Design review of a minibinder against an archaeal phosphoglycerate mutase

The target was an archaeal 2,3-bisphosphoglycerate-dependent phosphoglycerate mutase, with this sequence: MAQLILMRHGQSMWNASERFTGWVDVPLTPHGIEQAIEAGKAFAEIDINEVHVSALSRARMTALIALAQRTDGRTPIIMHNDNPMEKMQTWSKPDPWPEEAIPVYVTTSLNERMYGDLQCQYKEDVKAEHGDDLFLTWRRSLNTPPPNGESLSMCAQRTIPYLKTNIIPSLKQGKNVLVAAHGNSLRSIIMSLQKLDTTEVIDLEVPTGTPILFDFDGTDFTRKH

The starting binder was a 63-residue helical minibinder: GFKEFIELLASNASLEDLDKVAISLDDEEFDAALNLFFIYMDDYDGNEEELAKLFQSVKDAFS

Predicted complex (target, then binder):
């Protein structure tokens, strides 16, 4: 039985200010840091074998803060497998691999939906300039992205293959996996994990800083909380 | 409305048509619609009957 822990990053500074964030790197708030600490305590007893995080600071920070709550002596190492400098990829790896180390894989595939030209703007200002209909079209775009941005389908088209290629194989090997990412990217992942009943589809929430735990039996996922 | 969105998914309507209906939903309806959309987008074609049952069940719950 393997376990999958999904966690949306802790509160960031622009969650409270109603600004389009997307790929903009903004810090966690003090409350967001507290959320990461409490999440880390909540899953400290799970023997986490590997971690996948988005490239954005708020997701990386949330995962690292949560892992710092462990009392078993295991600590994270950020992996550099995709660094454009080949020497960084190879010379950064400890050999032999220390049993204390938890590998952390960083990927843009897990990034939040990119809002393009809307990024940094206050939602109220976008409504005032472009009108409610165009604002909703961009915010709720299943297919039509905002200028220079992503639709929700484009976001899922990078997150779902990453799940199937990089996360599910580790779970099939019996590894326990932590994923720290974002509202839209995690929603696409959760909907891909299993056959969900009507209640799970309707009532799914992905709040900041709250771990969502799945058990994996080699074939099926079962949500535990 | 939300029932229209589900009918469009079930009939494999264009993503452009789905977008047009999505803007008419309230926030709770849109969250559910997005969840169904992500299920639809995942390569779920191996079990069309099960997907149709899910769509019908969600549609009934919002009646």
């Amino acid at each position: 039985m393997a376990q999958l822990i999904l966690m949306r990053h802790g509160q960031s500074m622009w969650n409270a200010s109603e600004r389009f964030t997307g790929w903009v790197d903004v810090p966690l708030t003090p409350h967001g840091i507290e959320q990461a600490i409490e999440a880390g305590k909540a899953f400290a007893e799970i023997d986490i074998n590997e971690v996948h995080v988005s490239a954005l600071s708020r997701a990386r920070m949330t995962a690292l803060i949560a892992l710092a709550q462990r009392t078993d002596g295991r600590t994270p190492i950020i992996m550099h497998n995709d660094n454009p400098m080949e020497k960084m990829q190879t010379w950064s790896k400890p050999d032999p691999w220390p049993e204390e180390a938890i590998p952390v894989y960083v990927t843009t595939s897990l990034n939040e939906r990119m809002y393009g030209d809307l990024q940094c703007q206050y939602k109220e200002d976008v409504k005032a300039e472009h009108g409610d209909d165009l604002f909703l079209t961009w915010r709720r775009s299943l297919n039509t992205p905002p200028p220079n941005g992503e639709s929700l389908s484009m976001c899922a088209q990078r997150t779902i293959p990453y799940l199937k290629t990089n996360i599910i194989p580790s779970l099939k090997q019996g590894k326990n996996v932590l994923v720290a990412a974002h509202g839209n990217s995690l929603r696409s992942i959760i909907m891909s994990l299993q056959k969900l009943d009507t209640t799970e589809v309707i009532d799914l929430e992905v709040p900041t800083g709250t771990p969502i735990l799945f058990d994996f039996d080699g074939t099926d996922f079962t949500r535990k909380h | 409305g939300f029932k229209e969105f589900i009918e469009l998914l079930a009939s494999n309507a264009s993503l452009e048509d789905l977008d047009k209906v999505a803007i008419s939903l309230d926030d709770e309806e849109f969250d559910a619609a997005l969840n169904l959309f992500f299920i639809y987008m995942d390569d779920y074609d191996g079990n069309e009957e099960e997907l149709a049952k899910l769509f019908q069940s969600v549609k009934d719950a919002f009646s």

The site was mostly helical. Target residues Arg140 to Thr144, largely in a loop, met the binder's second helix. Target Leu152, Ala156, Arg187 and Met191 faced the third helix, and target Thr198, Val201 and Ile202 faced the fourth.

All structures and binding outcomes here were predicted from modeled interfaces, and none was measured. Each candidate was made from the baseline, meaning the best design at that point, and mutations always refer to the binder.

Ala61Val, in the fourth helix, was predicted to be neutral. Alanine had only grazed target Thr198 and Ile202, while the larger valine settled against Ile202. That added hydrophobic contact brought no evident benefit, and the baseline stayed unchanged.

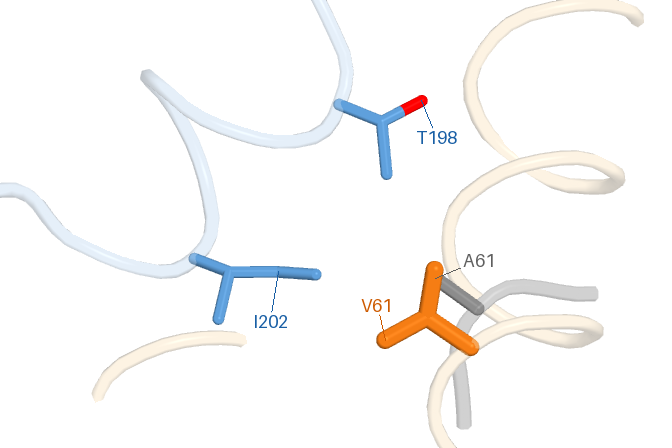
Ala61Val is shown with the old side chain in gray, the new one in orange, and target Thr198 and Ile202 in blue. These views use one predicted model apiece and draw its polar contacts as dashes; the text goes by what most predictions agree on, which may be fewer bonds.

Asn35Asp/Ser57Ala was predicted to weaken binding greatly. Binder Asn35 had hydrogen-bonded to target Arg187 and the backbone of Val201, and binder Ser57 had rested against target Thr198. Aspartate lacks asparagine's hydrogen-bond donor, which may have mattered, but the candidate could not be placed reliably on the target, leaving its contacts unknown.

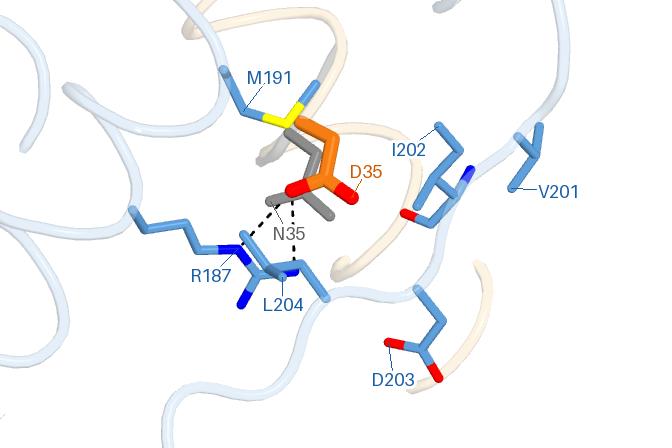
Asn35Asp is shown with target Arg187, Met191 and Val201 through Leu204.

Phe5Met/Phe30Glu was computed to be unfavorable. Methionine preserved the first helix's contact with target Leu142. In the third helix, Phe30 had lain against target Arg140 and Leu142, whereas glutamate formed salt bridges with target Arg139 and Arg140 but left Leu142. The charge pairs may not have repaid the lost hydrophobic contact, although neither mutation was tested alone.

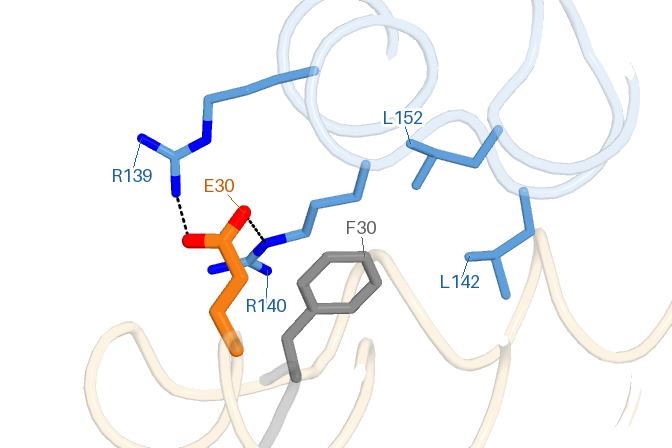
Phe30Glu is shown with target Arg139, Arg140, Leu142 and Leu152.

Leu36Val/Phe38Ser, both in the third helix, was predicted to be deleterious. The Phe38 ring had nestled among target Leu152, Ala156, Arg187, Ser188 and Met191, of which serine retained only Met191. The shorter valine hardly reached target Val201. Both mutations probably left hydrophobic surface poorly covered.

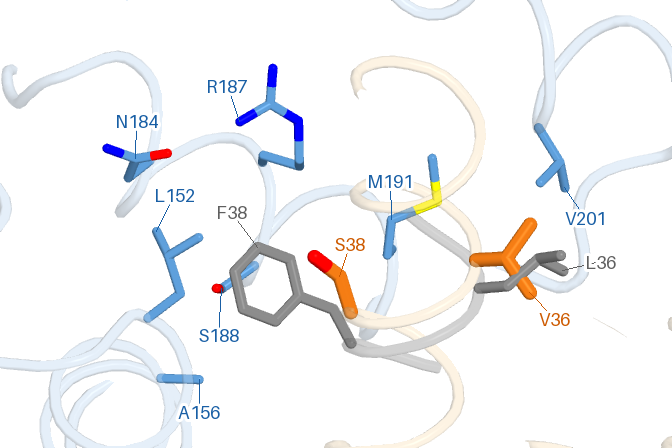
Leu36Val/Phe38Ser is shown with target residues including Ala156, Arg187, Met191 and Val201.

For Phe37Trp/Phe38Met, the computed result was strongly unfavorable. Tryptophan kept target Leu142 and Ser153 and extended to Leu152 and Ala156, the residues that position 38 gave up as methionine. Binder Asp19 also lost its hydrogen bonds to target Thr144. A bulkier neighbor apparently could not replace the ring at 38, though tryptophan may itself have been costly.

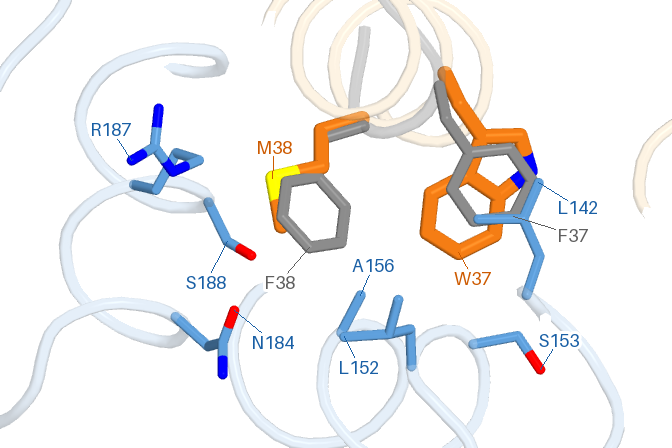
Phe37Trp/Phe38Met is shown with target residues including Leu142, Leu152, Ala156 and Arg187.

Phe30Gln/Met41Leu was predicted to weaken binding. Glutamine stayed against target Arg140 but lost Leu142, as glutamate had. Binder Met41 had spanned target Ser153, Ala156 and Gln157, while the branched leucine reached only Ser153. Reduced packing at either position could explain the result.

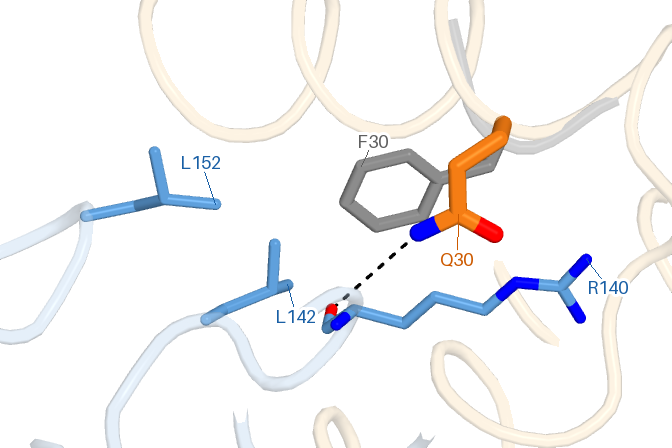
Phe30Gln is shown with target Arg140, Leu142 and Leu152.

Phe37Asp/Glu50Tyr was predicted to be deleterious. Aspartate largely withdrew from target Leu142 and Ser153. In the fourth helix, tyrosine gained packing against target Lys195 and a hydrogen bond to the Leu196 backbone. Replacing a ring with a charge beside a leucine plausibly cost more than those contacts returned.

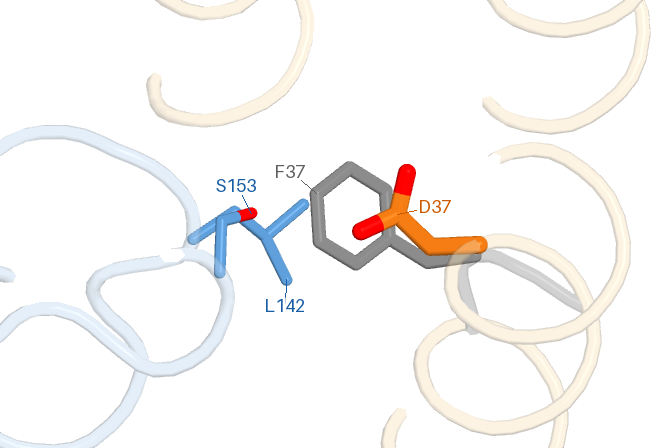
Phe37Asp is shown with target Leu142 and Ser153.

Leu36Asn/Ile39Leu was computed to be unfavorable. Binder Leu36 had leaned on target Val201 and binder Ile39 on target Met191, and the replacements only skimmed those partners. Since leucine is about as hydrophobic as isoleucine, shape may have mattered here as well as polarity.

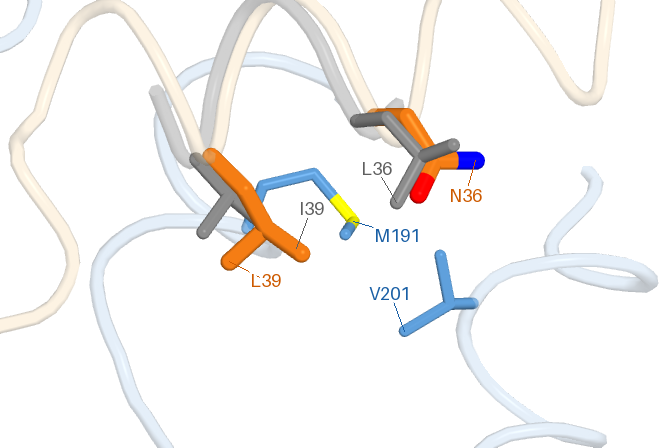
Leu36Asn/Ile39Leu is shown with target Met191 and Val201.

Asp26Glu, in the loop before the third helix, was predicted to leave binding essentially unchanged. Both acidic side chains made only marginal contact with target Arg140, and a new hydrogen bond from the binder's Ile23 backbone to that arginine brought no clear gain. The starting design remained the baseline.

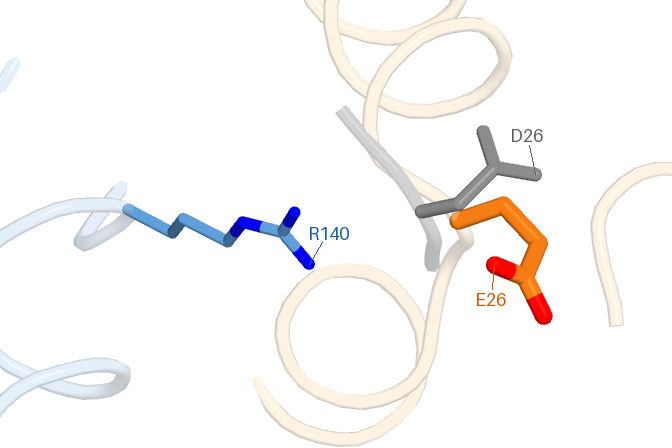
Asp26Glu is shown with target Arg140.

Ala22Leu/Asp42Gly was predicted to strengthen binding and became the baseline. In the second helix, position 22 exchanged a backbone hydrogen bond to target Arg140 for packing against target Leu142. Binder Leu15 and Leu18 joined it there as binder Phe5 lost contact. At the end of the third helix, Asp42 had formed a salt bridge with target Lys164 and a hydrogen bond with Ser192, while glycine offered just a backbone hydrogen bond to Lys164. The leucine cluster was a plausible source of the gain, but the mutations were not separated.

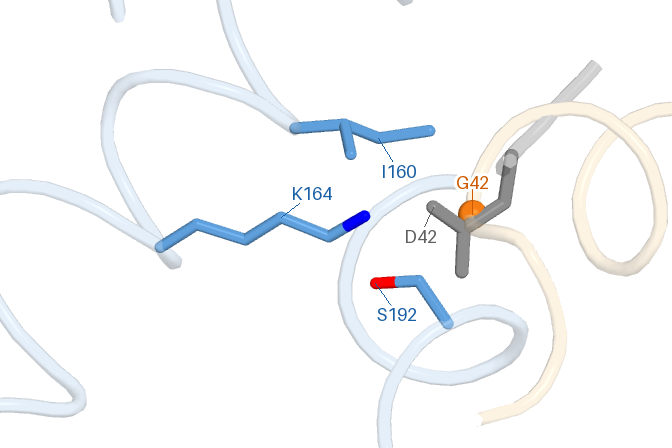
Asp42Gly is shown with target Ile160, Lys164 and Ser192.

On this baseline, Asn35Asp/Leu54Glu was predicted to weaken binding. Aspartate formed a salt bridge with target Arg187 but lost the hydrogen bond to the Val201 backbone. Position 54 shifted from target Val201 to Leu196, and binder Phe62 lost target Ile202. The hydrophobic patch around Val201 seemed poorly suited to added negative charges.

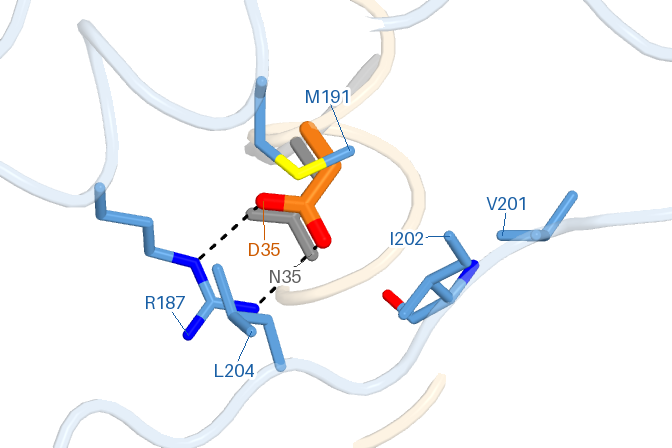
Asn35Asp is shown with target Arg187, Met191, Val201, Ile202 and Leu204.

Ile23Tyr/Tyr44Ser was computed to be unfavorable. Binder Ile23 had fitted against target Leu136, Thr137, Arg140 and Ser141, but tyrosine kept only Thr137. In the loop after the third helix, position 44 traded packing against target Lys195 for a hydrogen bond to Lys164. Either loss of packing might have been responsible.

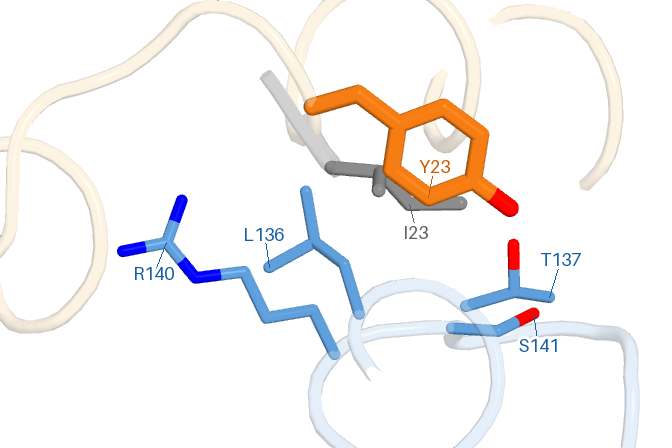
Ile23Tyr is shown with target Leu136, Thr137, Arg140 and Ser141.

Leu22Asp was predicted to be strongly deleterious. The backbone hydrogen bond from position 22 to target Arg140 returned, but both this position and binder Leu15 lost target Leu142, and binder Ile23 parted from Arg140. This single mutation supported a preference for hydrophobic packing here, although aspartate's charge may have carried a penalty of its own.

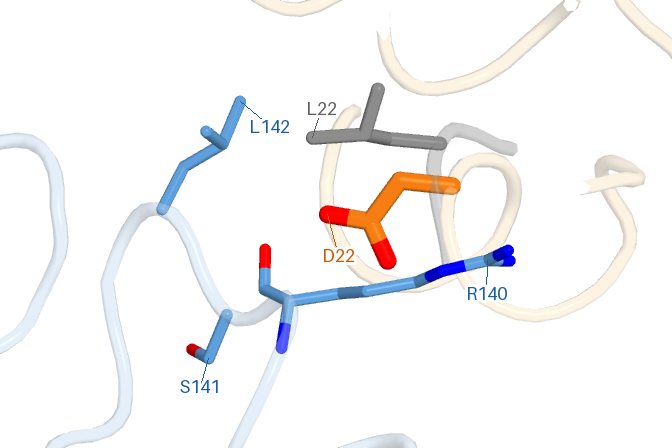
Leu22Asp is shown with target Arg140, Ser141 and Leu142.

With Leu25Lys/Ser57Ala, binding was predicted to weaken sharply. Lysine kept the binder loop's backbone hydrogen bond to target Arg140, and alanine lost only a faint contact with target Thr198, so the contacts explained little. Repulsion between lysine and Arg140 was possible. Ser57Ala had also appeared in an earlier large setback, but was never tested alone.

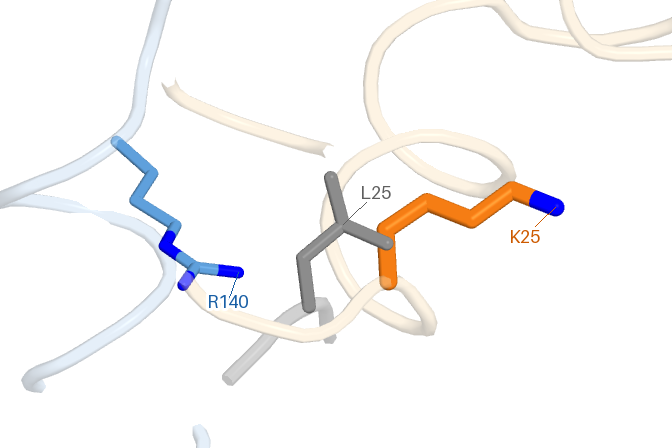
Leu25Lys is shown with target Arg140.

Phe38Tyr was predicted to be beneficial and was carried into the baseline. Tyrosine sat against target Ala156, Arg187, Ser188 and Met191, just as phenylalanine had, so the contacts did not explain the gain. A ring bearing a hydroxyl may suit this partly polar pocket, though no new hydrogen bond was seen.

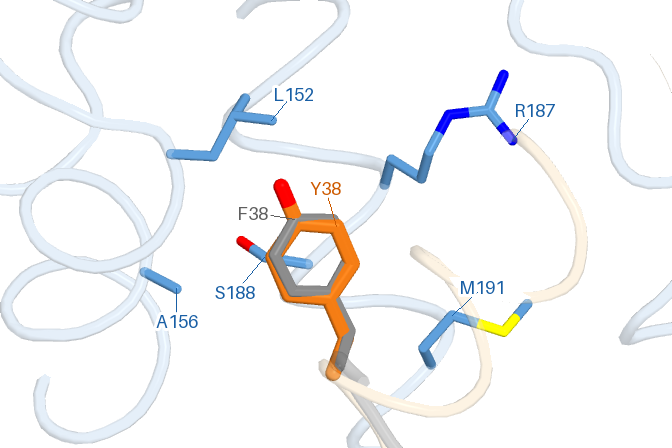
Phe38Tyr is shown with target Leu152, Ala156, Arg187, Ser188 and Met191.

Glu28Lys, early in the third helix, was predicted to be neutral and was not kept. Neither side chain engaged the target consistently, which probably explained why reversing the charge was tolerated.

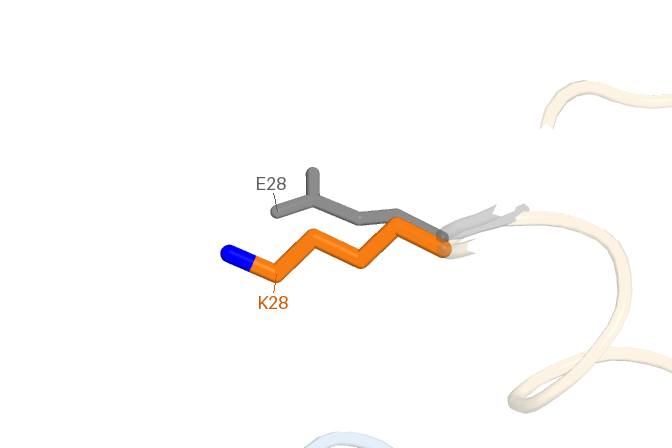
Glu28Lys is shown with no target residue near enough to draw.

Ser24Tyr, at the end of the second helix, was computed to be highly unfavorable. Serine had only brushed target Arg140, and the tyrosine candidate gave no dependable bound arrangement. The large ring may have disturbed the binder's local structure or its approach to the target, but the cause remained unresolved.

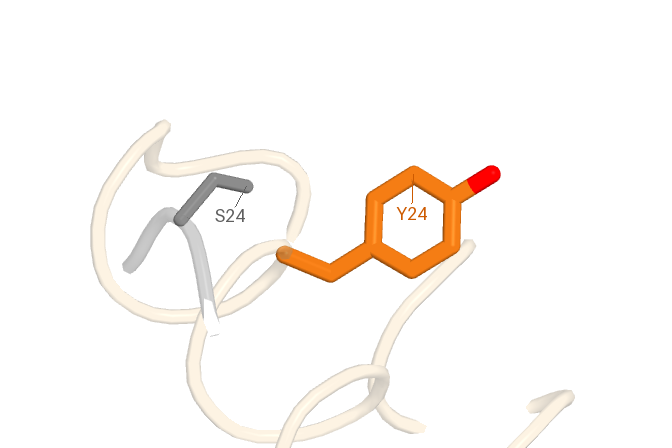
Ser24Tyr is shown overlaid on the baseline's pose, with no target residue near enough to draw.

The best design carried Ala22Leu/Phe38Tyr/Asp42Gly. Its interface was modeled with confidence, and its predicted binding was far better than that of the starting design.

Its sequence was: GFKEFIELLASNASLEDLDKVLISLDDEEFDAALNLFYIYMGDYDGNEEELAKLFQSVKDAFS

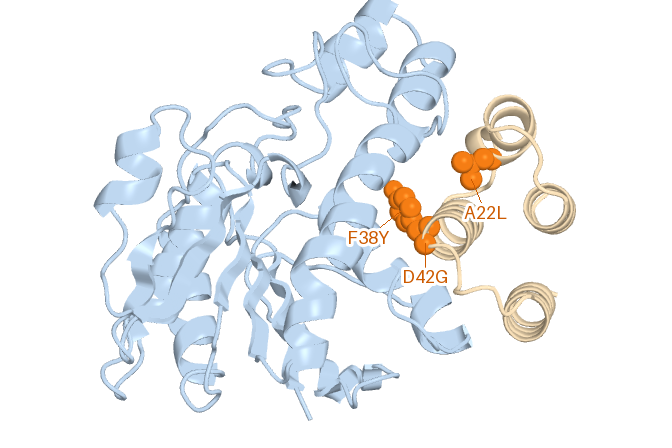
The final complex is shown with the target in pale blue, the binder in pale orange, and side chains that differ from the start as orange spheres.

Overall, the predictions favored hydrophobic cover for target Leu142, supplied by binder Leu15, Leu18, Leu22 and Phe37, with binder Ile23 against the neighboring target helix. They favored an aromatic ring at binder position 38, preferably tyrosine, between target Ala156, Arg187 and Met191. Binder Leu36, Ile39, Leu54 and Val58 provided aliphatic contact with target Val201, and binder Met41 reached target Ala156 and Gln157. Glycine at 42 was favored together with Leu22, leaving its own contribution unknown.

The favored design also retained polar anchors. Binder Asp19 hydrogen-bonded to the target's Ser141 to Asn143 loop, and binder Asn35 linked target Arg187 with the Val201 backbone. Target Arg140 received a salt bridge from binder Asp27 and aromatic packing from binder Phe30.

The predictions argued against charge at binder position 22 and a bulky ring at 24. Less firmly, because the mutations came in pairs, they argued against polar replacements at 25, 30, 36, 37 or 54, removing the ring at 38, aspartate at 35 and alanine at 57. Candidates that gained salt bridges while giving up established hydrophobic contacts were predicted to bind more weakly.